# Editing a nanobody against a bacterial PqqD family protein

Target, a bacterial PqqD family protein: MLMLSSTVSIKHEEENYMLFDNSNGNIYKINEVSHKILSLCDGENSNENIILSLTNEFDVAKADVKKDFNDLIKILLNKQYIYDNDN

Starting nanobody, numbered sequentially along the chain: QVQLQESGGGLVQAGGSLRLSCAASGRSFSLYAMGWFRQAPGKEREFVTAIGFDGGGTNYADSVKGRFTISRDNAKNTAYLQMNSLKPEDTAVYYCAGSSFEGSTDSEDYAYWGQGTQVTVSS

In silico complex, binder last:
Amino acid sequence: MLMLSSTVSIKHEEENYMLFDNSNGNIYKINEVSHKILSLCDGENSNENIILSLTNEFDVAKADVKKDFNDLIKILLNKQYIYDNDN
Amino acid sequence: QVQLQESGGGLVQAGGSLRLSCAASGRSFSLYAMGWFRQAPGKEREFVTAIGFDGGGTNYADSVKGRFTISRDNAKNTAYLQMNSLKPEDTAVYYCAGSSFEGSTDSEDYAYWGQGTQVTVSS
């Protein structure tokens, strides 16, 4: 199951969604969907559960949500902002 | 998923102008920050410019500051690159790209890519 790295923080301030890379001090503004995905990366949600949560919250076809989720997860894994604790 | 298609490339004399368009199809264009990258023959792909989700947060490579302007129209699902005062060294294939991260200059942060459009600046 996906876990947010201990070196990364996410925040929601008013209409801004942000990701902090505490390992190098970089700050990114991210979109609402990405913030929601990261908030569910707590080691207790399967990828399917995260996709279902996005489908329910956003009026988007499940196939489209699944594609956007998988593409974002690849980037986050490559940057080591998340990890999969099932491995 | 979003699909991106560039247009507006071509041959132009040095000092001239071109406007590139990046048309998005699929859902959720406004969820993505948009960037332009370019690749000249024999060189690595390099960052040109990026614009944030709502049209703010613009970032420009030093080599194009003051000459290039990025914009977007979320109602038309389109991003634009206005290129003025073109130089032969601007000759490249120009790619538009989409990211969940605003302002990134790292091509690996961009999940979605167009096919590219050729820009050739003759001296």
């Amino acid at each position: 199951m996906l876990m947010l790295s201990s070196t990364v923080s996410i925040k929601h301030e008013e209409e801004n969604y942000m990701l902090f890379d505490n390992s190098n001090g970089n700050i990114y503004k991210i979109n609402e969907v990405s913030h929601k995905i990261l908030s569910l990366c707590d080691g207790e949600n399967s990828n399917e559960n995260i996709i279902l949560s996005l489908t329910n919250e956003f009026d988007v076809a499940k196939a489209d949500v699944k594609k956007d989720f998988n593409d974002l997860i690849k980037i986050l894994l490559n940057k080591q902002y998340i990890y999969d604790n099932d491995n | 998923q979003v699909q991106l298609q560039e247009s507006g490339g071509g041959l132009v004399q040095a000092g001239g102008s071109l406007r590139l368009s990046c048309a998005a199809s699929g859902r959720s264009f406004s969820l993505y920050a948009m960037g332009w990258f370019r690749q000249a023959p024999g060189k690595e792909r390099e960052f040109v410019t990026a614009i944030g989700f709502d049209g703010g947060g613009t970032n420009y490579a030093d080599s194009v500051k003051g000459r290039f302007t990025i914009s977007r129209d979320n109602a038309k699902n389109t991003a634009y690159l206005q290129m003025n005062s073109l130089k032969p060294e601007d000759t490249a294939v120009y790619y538009c790209a989409g990211s969940s991260f605003e302002g990134s200059t790292d091509s690996e942060d961009y999940a979605y890519w167009g096919q590219g459009t050729q820009v050739t600046v003759s001296s």

Every structure and binding outcome here was predicted, and nothing was measured.

## 1. Leu31Lys + Tyr32Phe

The model said Leu31Lys + Tyr32Phe strengthened the interface, and this mutant became the incumbent. In CDR1, Lys31 kept leucine's backbone hydrogen bond to target Asn31 but lost the packing, while Phe32 gave up tyrosine's faint touch on target Asp68. The gain may have come indirectly: binder Phe29 settled against target Val33, Val60 and Val65, although binder Arg27 left Val60.

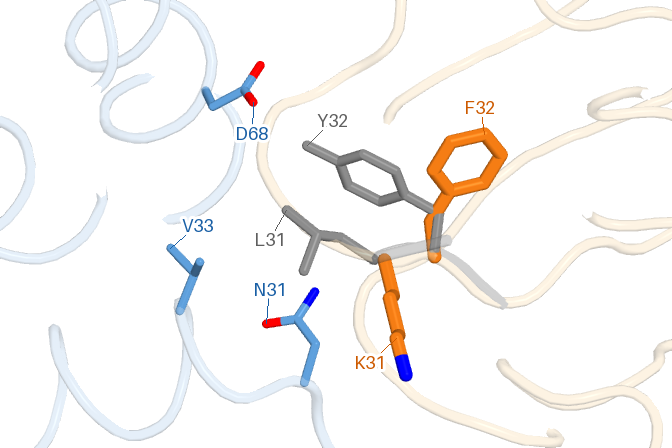
Leu31Lys + Tyr32Phe near target Asn31, Val33 and Asp68, with old side chains gray, new ones orange and target residues blue. Throughout, dashed lines are the polar contacts of just the one model drawn; some don't hold up in repeat predictions, and the text doesn't count them.

## 2. Phe29Trp + Phe53Val + Tyr110Phe + Tyr112Thr

For Phe29Trp + Phe53Val + Tyr110Phe + Tyr112Thr, predicted binding was worse, so the incumbent stayed. Trp29 kept phenylalanine's contacts and added a hydrogen bond to target Asp68. However, Val53 in CDR2 no longer reached target Lys29, Ile30 and Asn31. In CDR3, Thr112 lost a hydrogen bond to Asp68, and Phe110 a marginal contact with target Ile75. These losses probably outweighed the gain.

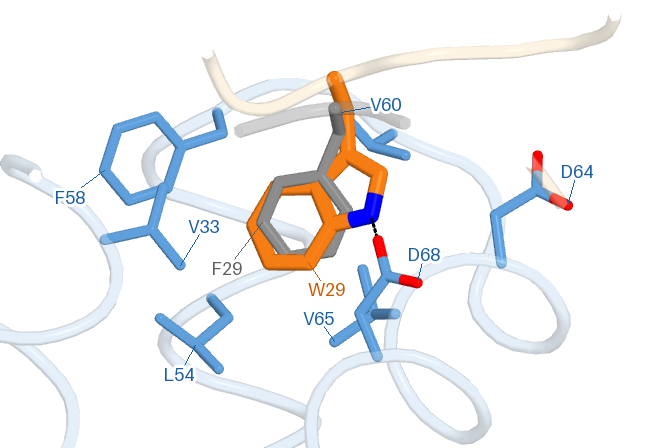
Phe29Trp among target Val33, Phe58, Val60, Val65 and Asp68.

## 3. Phe53Ile + Ser100Phe

With Phe53Ile + Ser100Phe, the binder was expected to grip about as tightly as the incumbent, which was retained. Ile53 held target Ile30 and Asn31 but released Lys29. In CDR3, Phe100 exchanged serine's hydrogen bonds to target Asn31 and Ser34 for packing against the helical residues Asp71 and Leu72, apparently an even trade overall.

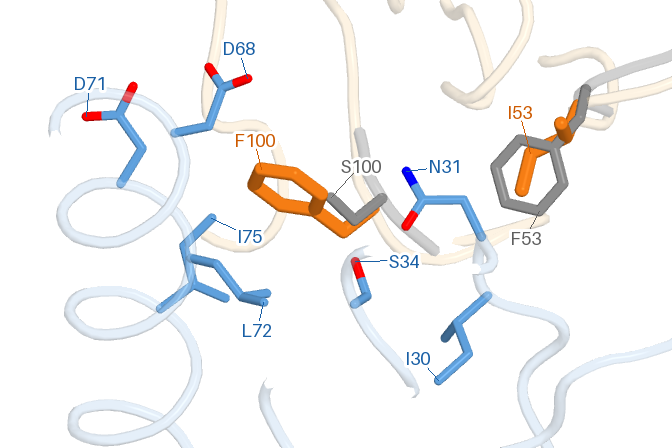
Phe53Ile + Ser100Phe beside target Ile30, Asn31, Ser34, Asp71 and Leu72.

## 4. Phe101Tyr + Asp109Asn

Against the incumbent, Phe101Tyr + Asp109Asn was predicted to be weaker and was dropped. Tyr101 in CDR3 still met target Tyr28 and Ile30, but traded Leu76 and Lys79 for Tyr81. Uncharged Asn109 lost the salt bridge to target Lys79, and a new one from binder Asp106 seemingly did not compensate.

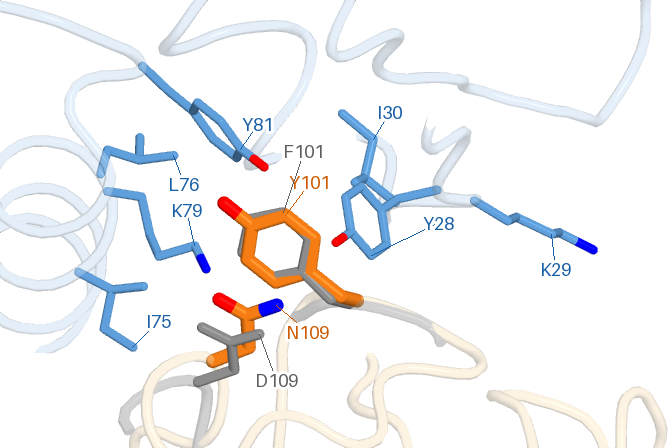
Phe101Tyr + Asp109Asn with target Tyr28, Ile30, Leu76, Lys79 and Tyr81.

## 5. Phe29His + Phe101Leu + Glu102Asp + Ala111Leu

Modelled on the target, Phe29His + Phe101Leu + Glu102Asp + Ala111Leu seemed a stronger binder and became the incumbent. Leu101 swapped target Ile30 for Ile75, and Leu111 rested against target Asp71 and Ile75, which alanine had only grazed. His29 made fewer hydrophobic contacts but hydrogen-bonded to target Asp64, while Asp102 preserved the backbone pairing with target Lys29. Better burial of Ile75 was a plausible cause, though no edit was tested alone.

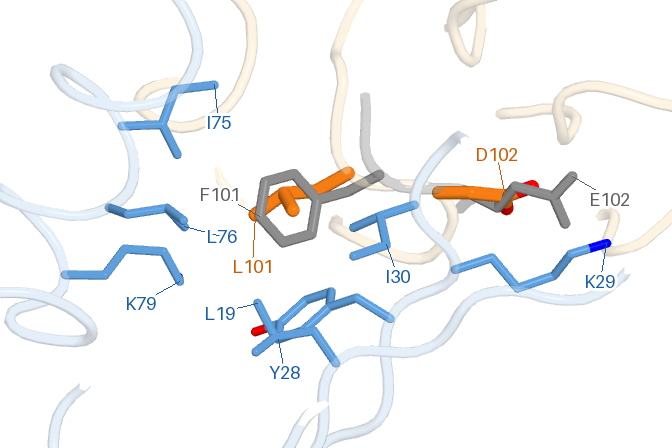
Phe101Leu + Glu102Asp beside target Tyr28, Lys29, Ile30, Ile75 and Leu76.

## 6. Ser30Asp + Asp54Gly + Asp109Tyr + Leu111Tyr

For Ser30Asp + Asp54Gly + Asp109Tyr + Leu111Tyr, the predicted verdict was strongly unfavorable, and the incumbent stood. Gly54 and Tyr109 removed salt bridges to target Lys29 and Lys79, respectively. Asp30 gained hydrogen bonds to the target backbone but sat near the like-charged target Glu32. Tyr111 kept leucine's partners, yet binder Leu101 lost target Ile75, Leu76 and Lys79, perhaps crowded out by the new rings.

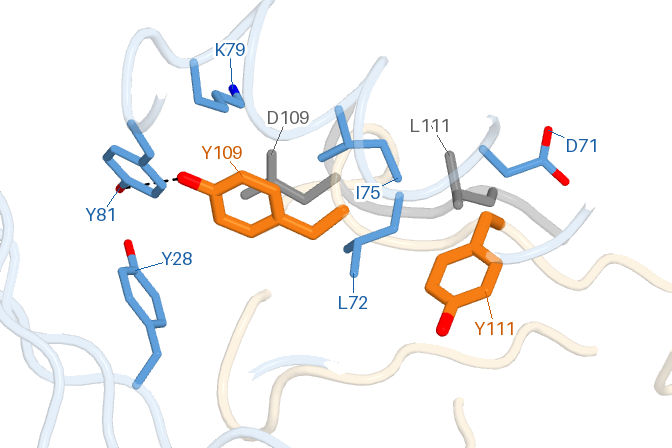
Asp109Tyr + Leu111Tyr near target Tyr28, Asp71, Ile75, Lys79 and Tyr81.

## 7. Ser107Val + Tyr112Glu

According to the model, Ser107Val + Tyr112Glu strengthened the interface, making it the new incumbent. CDR3 position 107 had no lasting contact with the target as either residue. Glu112 replaced tyrosine's hydrogen bond to target Asp71 with a salt bridge to target Lys67. That attraction likely outweighed repulsion from the nearby Asp71.

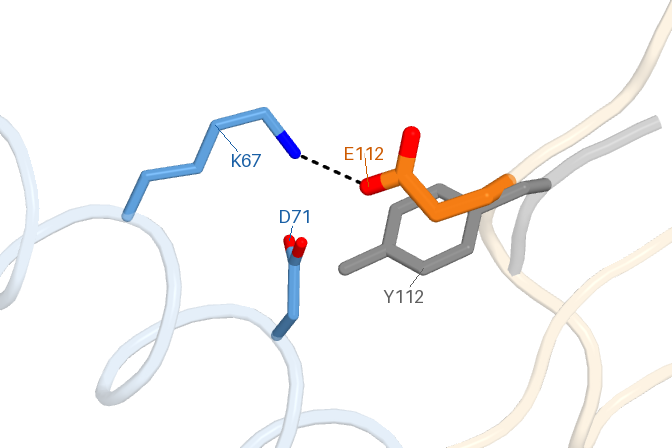
Tyr112Glu with target Lys67 and Asp71.

## 8. Ser30Phe + Asp109Tyr

The Ser30Phe + Asp109Tyr mutant was predicted to bind far worse and was discarded. It could not be placed reliably, so its contacts were unknown. Ser30 had only skimmed the target, whereas Asp109 had lain against target Ile75 and paired with Lys79. Losing that charge pair was again a suspect, though so was the added bulk.

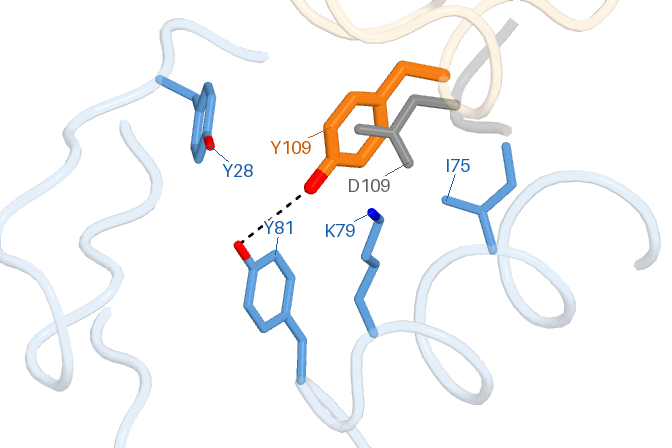
Asp109Tyr near target Tyr28, Ile75, Lys79 and Tyr81.

## 9. Phe53Lys + Leu111Lys

Once Phe53Lys + Leu111Lys was made, the modelled grip was far looser than the incumbent's, and the edits were dropped. The binder shifted on the target. Lys53 abandoned the target's Lys29–Asn31 stretch for a hydrogen bond to Ser34. Lys111 formed a salt bridge with target Asp71, but lost Ile75 and approached the positive Lys67. Both sites seemed ill suited to lysine, perhaps because the target already carried lysines nearby.

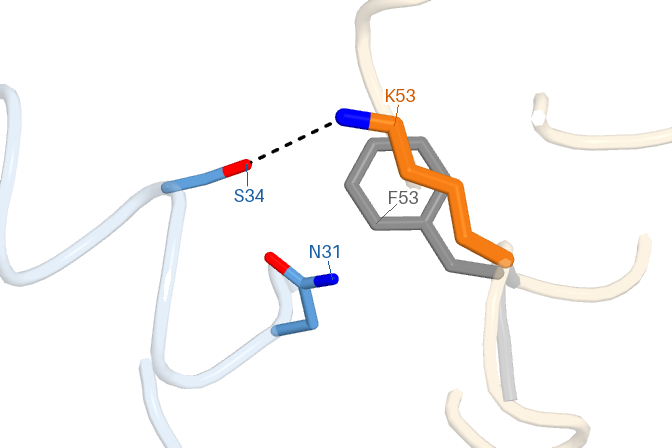
Phe53Lys with target Asn31 and Ser34, the earlier binder overlaid on the new pose.

## 10. His29Phe + Phe53Arg

Compared with the incumbent, His29Phe + Phe53Arg was computed to be much weaker and was not kept. Phe29 lost histidine's hold on target Val60 and Asp64. Arg53 retained only target Asn31, to which binder Lys31 no longer hydrogen-bonded. A positive charge at position 53 may again have been unwelcome beside target Lys29.

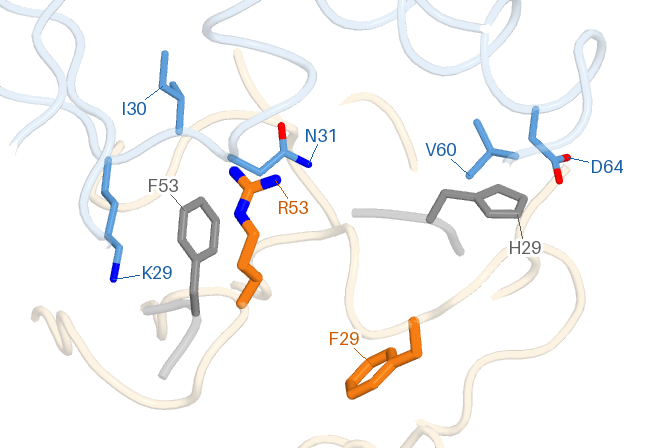
His29Phe + Phe53Arg with target Lys29, Ile30, Asn31, Val60 and Asp64.

## 11. His29Phe + Leu101Phe

In the modelled complex, His29Phe + Leu101Phe appeared a far weaker binder, leaving the incumbent in place. Phe29 nestled against target Val33, Val60, Val65 and Asp68. Phe101 kept target Tyr28 and gained Ile30 but left Ile75 and Lys79, and binder Asp109 lost its packing against that same pair. Leucine may have fitted the remodelled CDR3 better than the original ring.

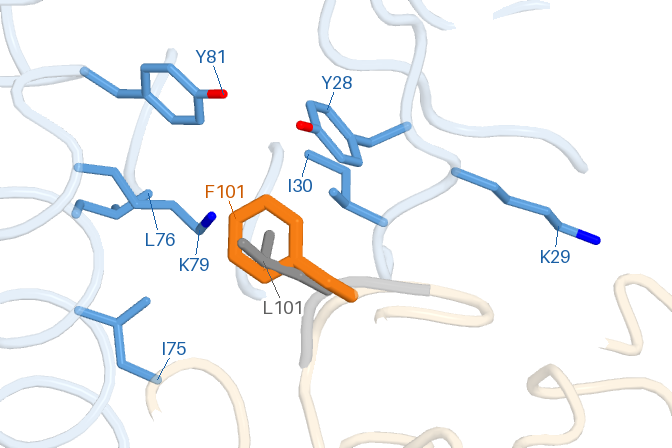
Leu101Phe among target Tyr28, Ile30, Ile75 and Lys79.

## 12. Phe53Tyr + Gly103Val

The computed verdict on Phe53Tyr + Gly103Val was very unfavorable, and the incumbent remained. Tyr53 kept phenylalanine's contacts and added a hydrogen bond to the backbone of target Ile30. Val103 made no stable contact, and its CDR3 neighbors suffered: Asp102 lost its backbone-to-backbone bond with target Lys29, and Ser104 left target Tyr28. The loop may have needed glycine's flexibility to lie along this strand.

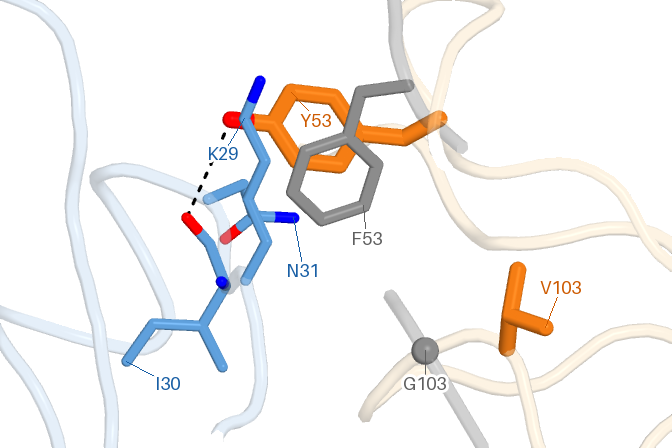
Phe53Tyr + Gly103Val beside target Lys29, Ile30 and Asn31.

## 13. His29Ile + Leu101Asp

The model said His29Ile + Leu101Asp greatly weakened the interface, so the mutant was rejected. No trustworthy complex emerged. His29 had rested against target Val60 and Asp64, and Leu101 against target Tyr28, Ile75 and Lys79. Putting a carboxylate into the latter, largely nonpolar site would probably carry a heavy cost in shedding water.

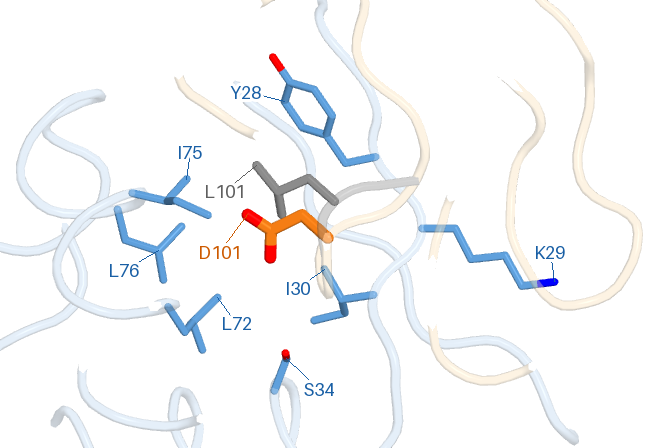
Leu101Asp overlaid on the earlier pose, near target Tyr28, Ile30, Leu72, Ile75 and Leu76.

## 14. Arg27Tyr + Asp54Ser + Gly103Ala + Asp109Pro

For Arg27Tyr + Asp54Ser + Gly103Ala + Asp109Pro, expected binding was far worse, and the incumbent held. The mutant's placement was uncertain, but the edits removed the charges that had paired binder Arg27, Asp54 and Asp109 with target Asp64, Lys29 and Lys79, respectively. Alanine and proline could also have restricted the CDR3 backbone.

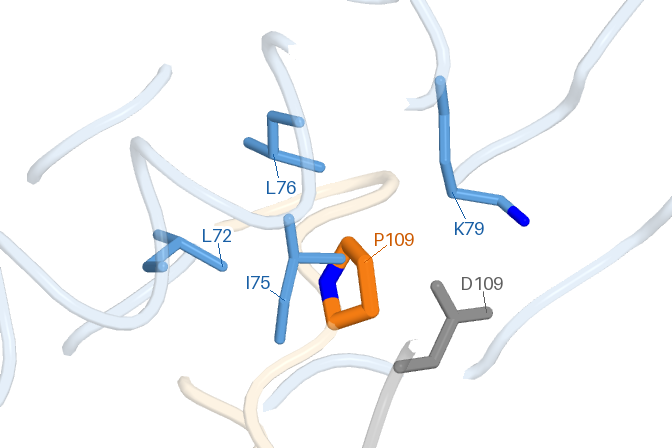
Asp109Pro overlaid on the earlier pose, near target Leu72, Ile75, Leu76 and Lys79.

## 15. His29Phe + Lys31Leu

With His29Phe + Lys31Leu, the predicted grip roughly matched that of the incumbent, which stayed. Phe29 came away from target Val60 and Asp64, and Leu31 only brushed target Asn31, without the backbone hydrogen bond. A new salt bridge from binder Arg27 to target Asp68 may have compensated. Since Phe29 was tolerated here, Phe53Arg and Leu101Phe became the likelier causes of the losses in mutants 10 and 11.

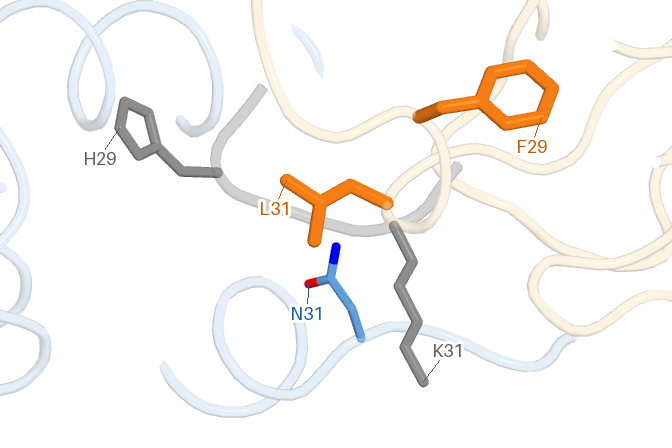
His29Phe + Lys31Leu with target Asn31, the earlier binder overlaid on the new pose.

## 16. Asp54Trp + Asp106Tyr

Set against the incumbent, Asp54Trp + Asp106Tyr was predicted to be far weaker and was abandoned. It yielded no dependable binding arrangement. Binder Asp54 had formed a salt bridge with target Lys29, and binder Asp106 with target Lys79. Bulky, neutral rings could not supply those charges, which plausibly explained the loss.

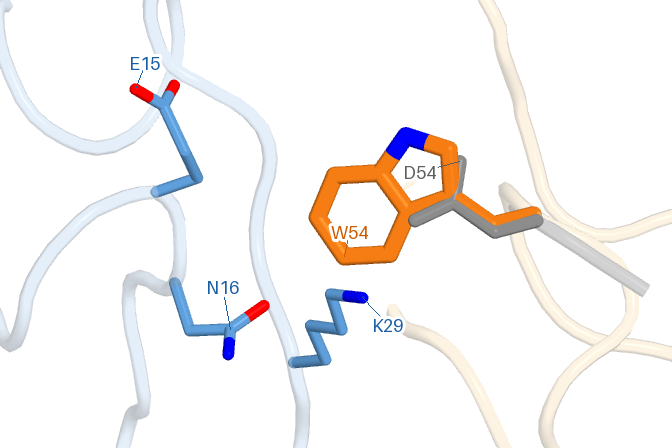
Asp54Trp overlaid on the earlier pose, near target Glu15, Asn16 and Lys29.

## 17. Arg27Tyr + Lys31Asp + Phe53Ile + Ser104Phe

When modelled, Arg27Tyr + Lys31Asp + Phe53Ile + Ser104Phe seemed a far poorer binder and was not adopted. The replaced residues had engaged target Asp64, Asn31, the Lys29–Asn31 stretch and Tyr28, respectively. Without a credible pose, the loss could not be traced to particular contacts, though Ile53 had been tolerated in mutant 3.

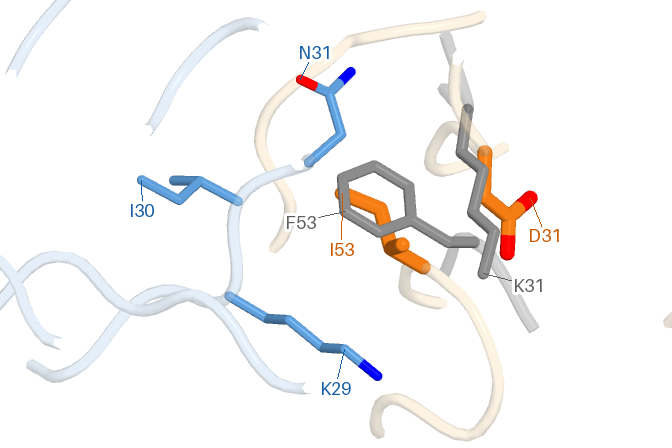
Lys31Asp + Phe53Ile beside target Lys29, Ile30 and Asn31.

## What the predictions favored

The best design was mutant 7, with a confidently modelled interface and far better predicted binding than the starting nanobody. It carried Phe29His + Leu31Lys + Tyr32Phe + Phe101Leu + Glu102Asp + Ser107Val + Ala111Leu + Tyr112Glu.

Final sequence: QVQLQESGGGLVQAGGSLRLSCAASGRSHSKFAMGWFRQAPGKEREFVTAIGFDGGGTNYADSVKGRFTISRDNAKNTAYLQMNSLKPEDTAVYYCAGSSLDGSTDVEDYLEWGQGTQVTVSS

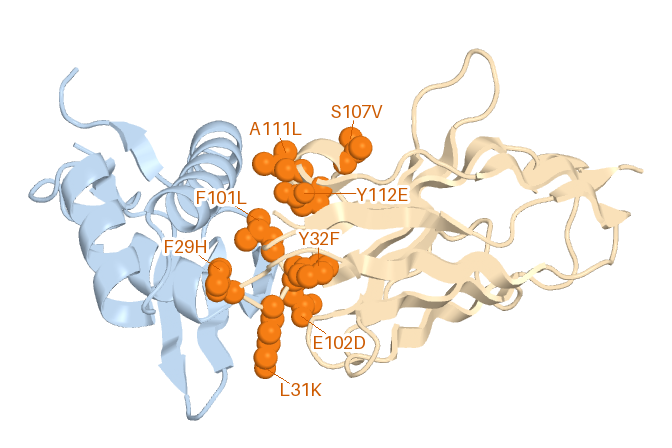
The final complex, with the target pale blue, the binder pale orange and side chains that differ from the start as orange spheres.

Because edits came in groups, individual preferences remained inferences. The predictions favored a nonpolar core, with leucines at binder positions 101 and 111 covering target Ile75, and Phe53 lying across target Lys29, Ile30 and Asn31. Binder Asp102 paired its backbone with target Lys29, probably helped by a flexible Gly103. Binder positions 29 and 31 appeared more forgiving.

Around that core, the models favored acidic side chains facing the target's lysines: Asp54 for Lys29, Asp106 and Asp109 for Lys79, and Glu112 for Lys67. Binder Arg27 supplied a positive partner for target Asp64.

The changes to avoid, on these predictions, were removing the charge at binder position 54 or 109, putting a positive charge at 53 or 111, placing an acid or an aromatic ring at 101, and replacing Gly103.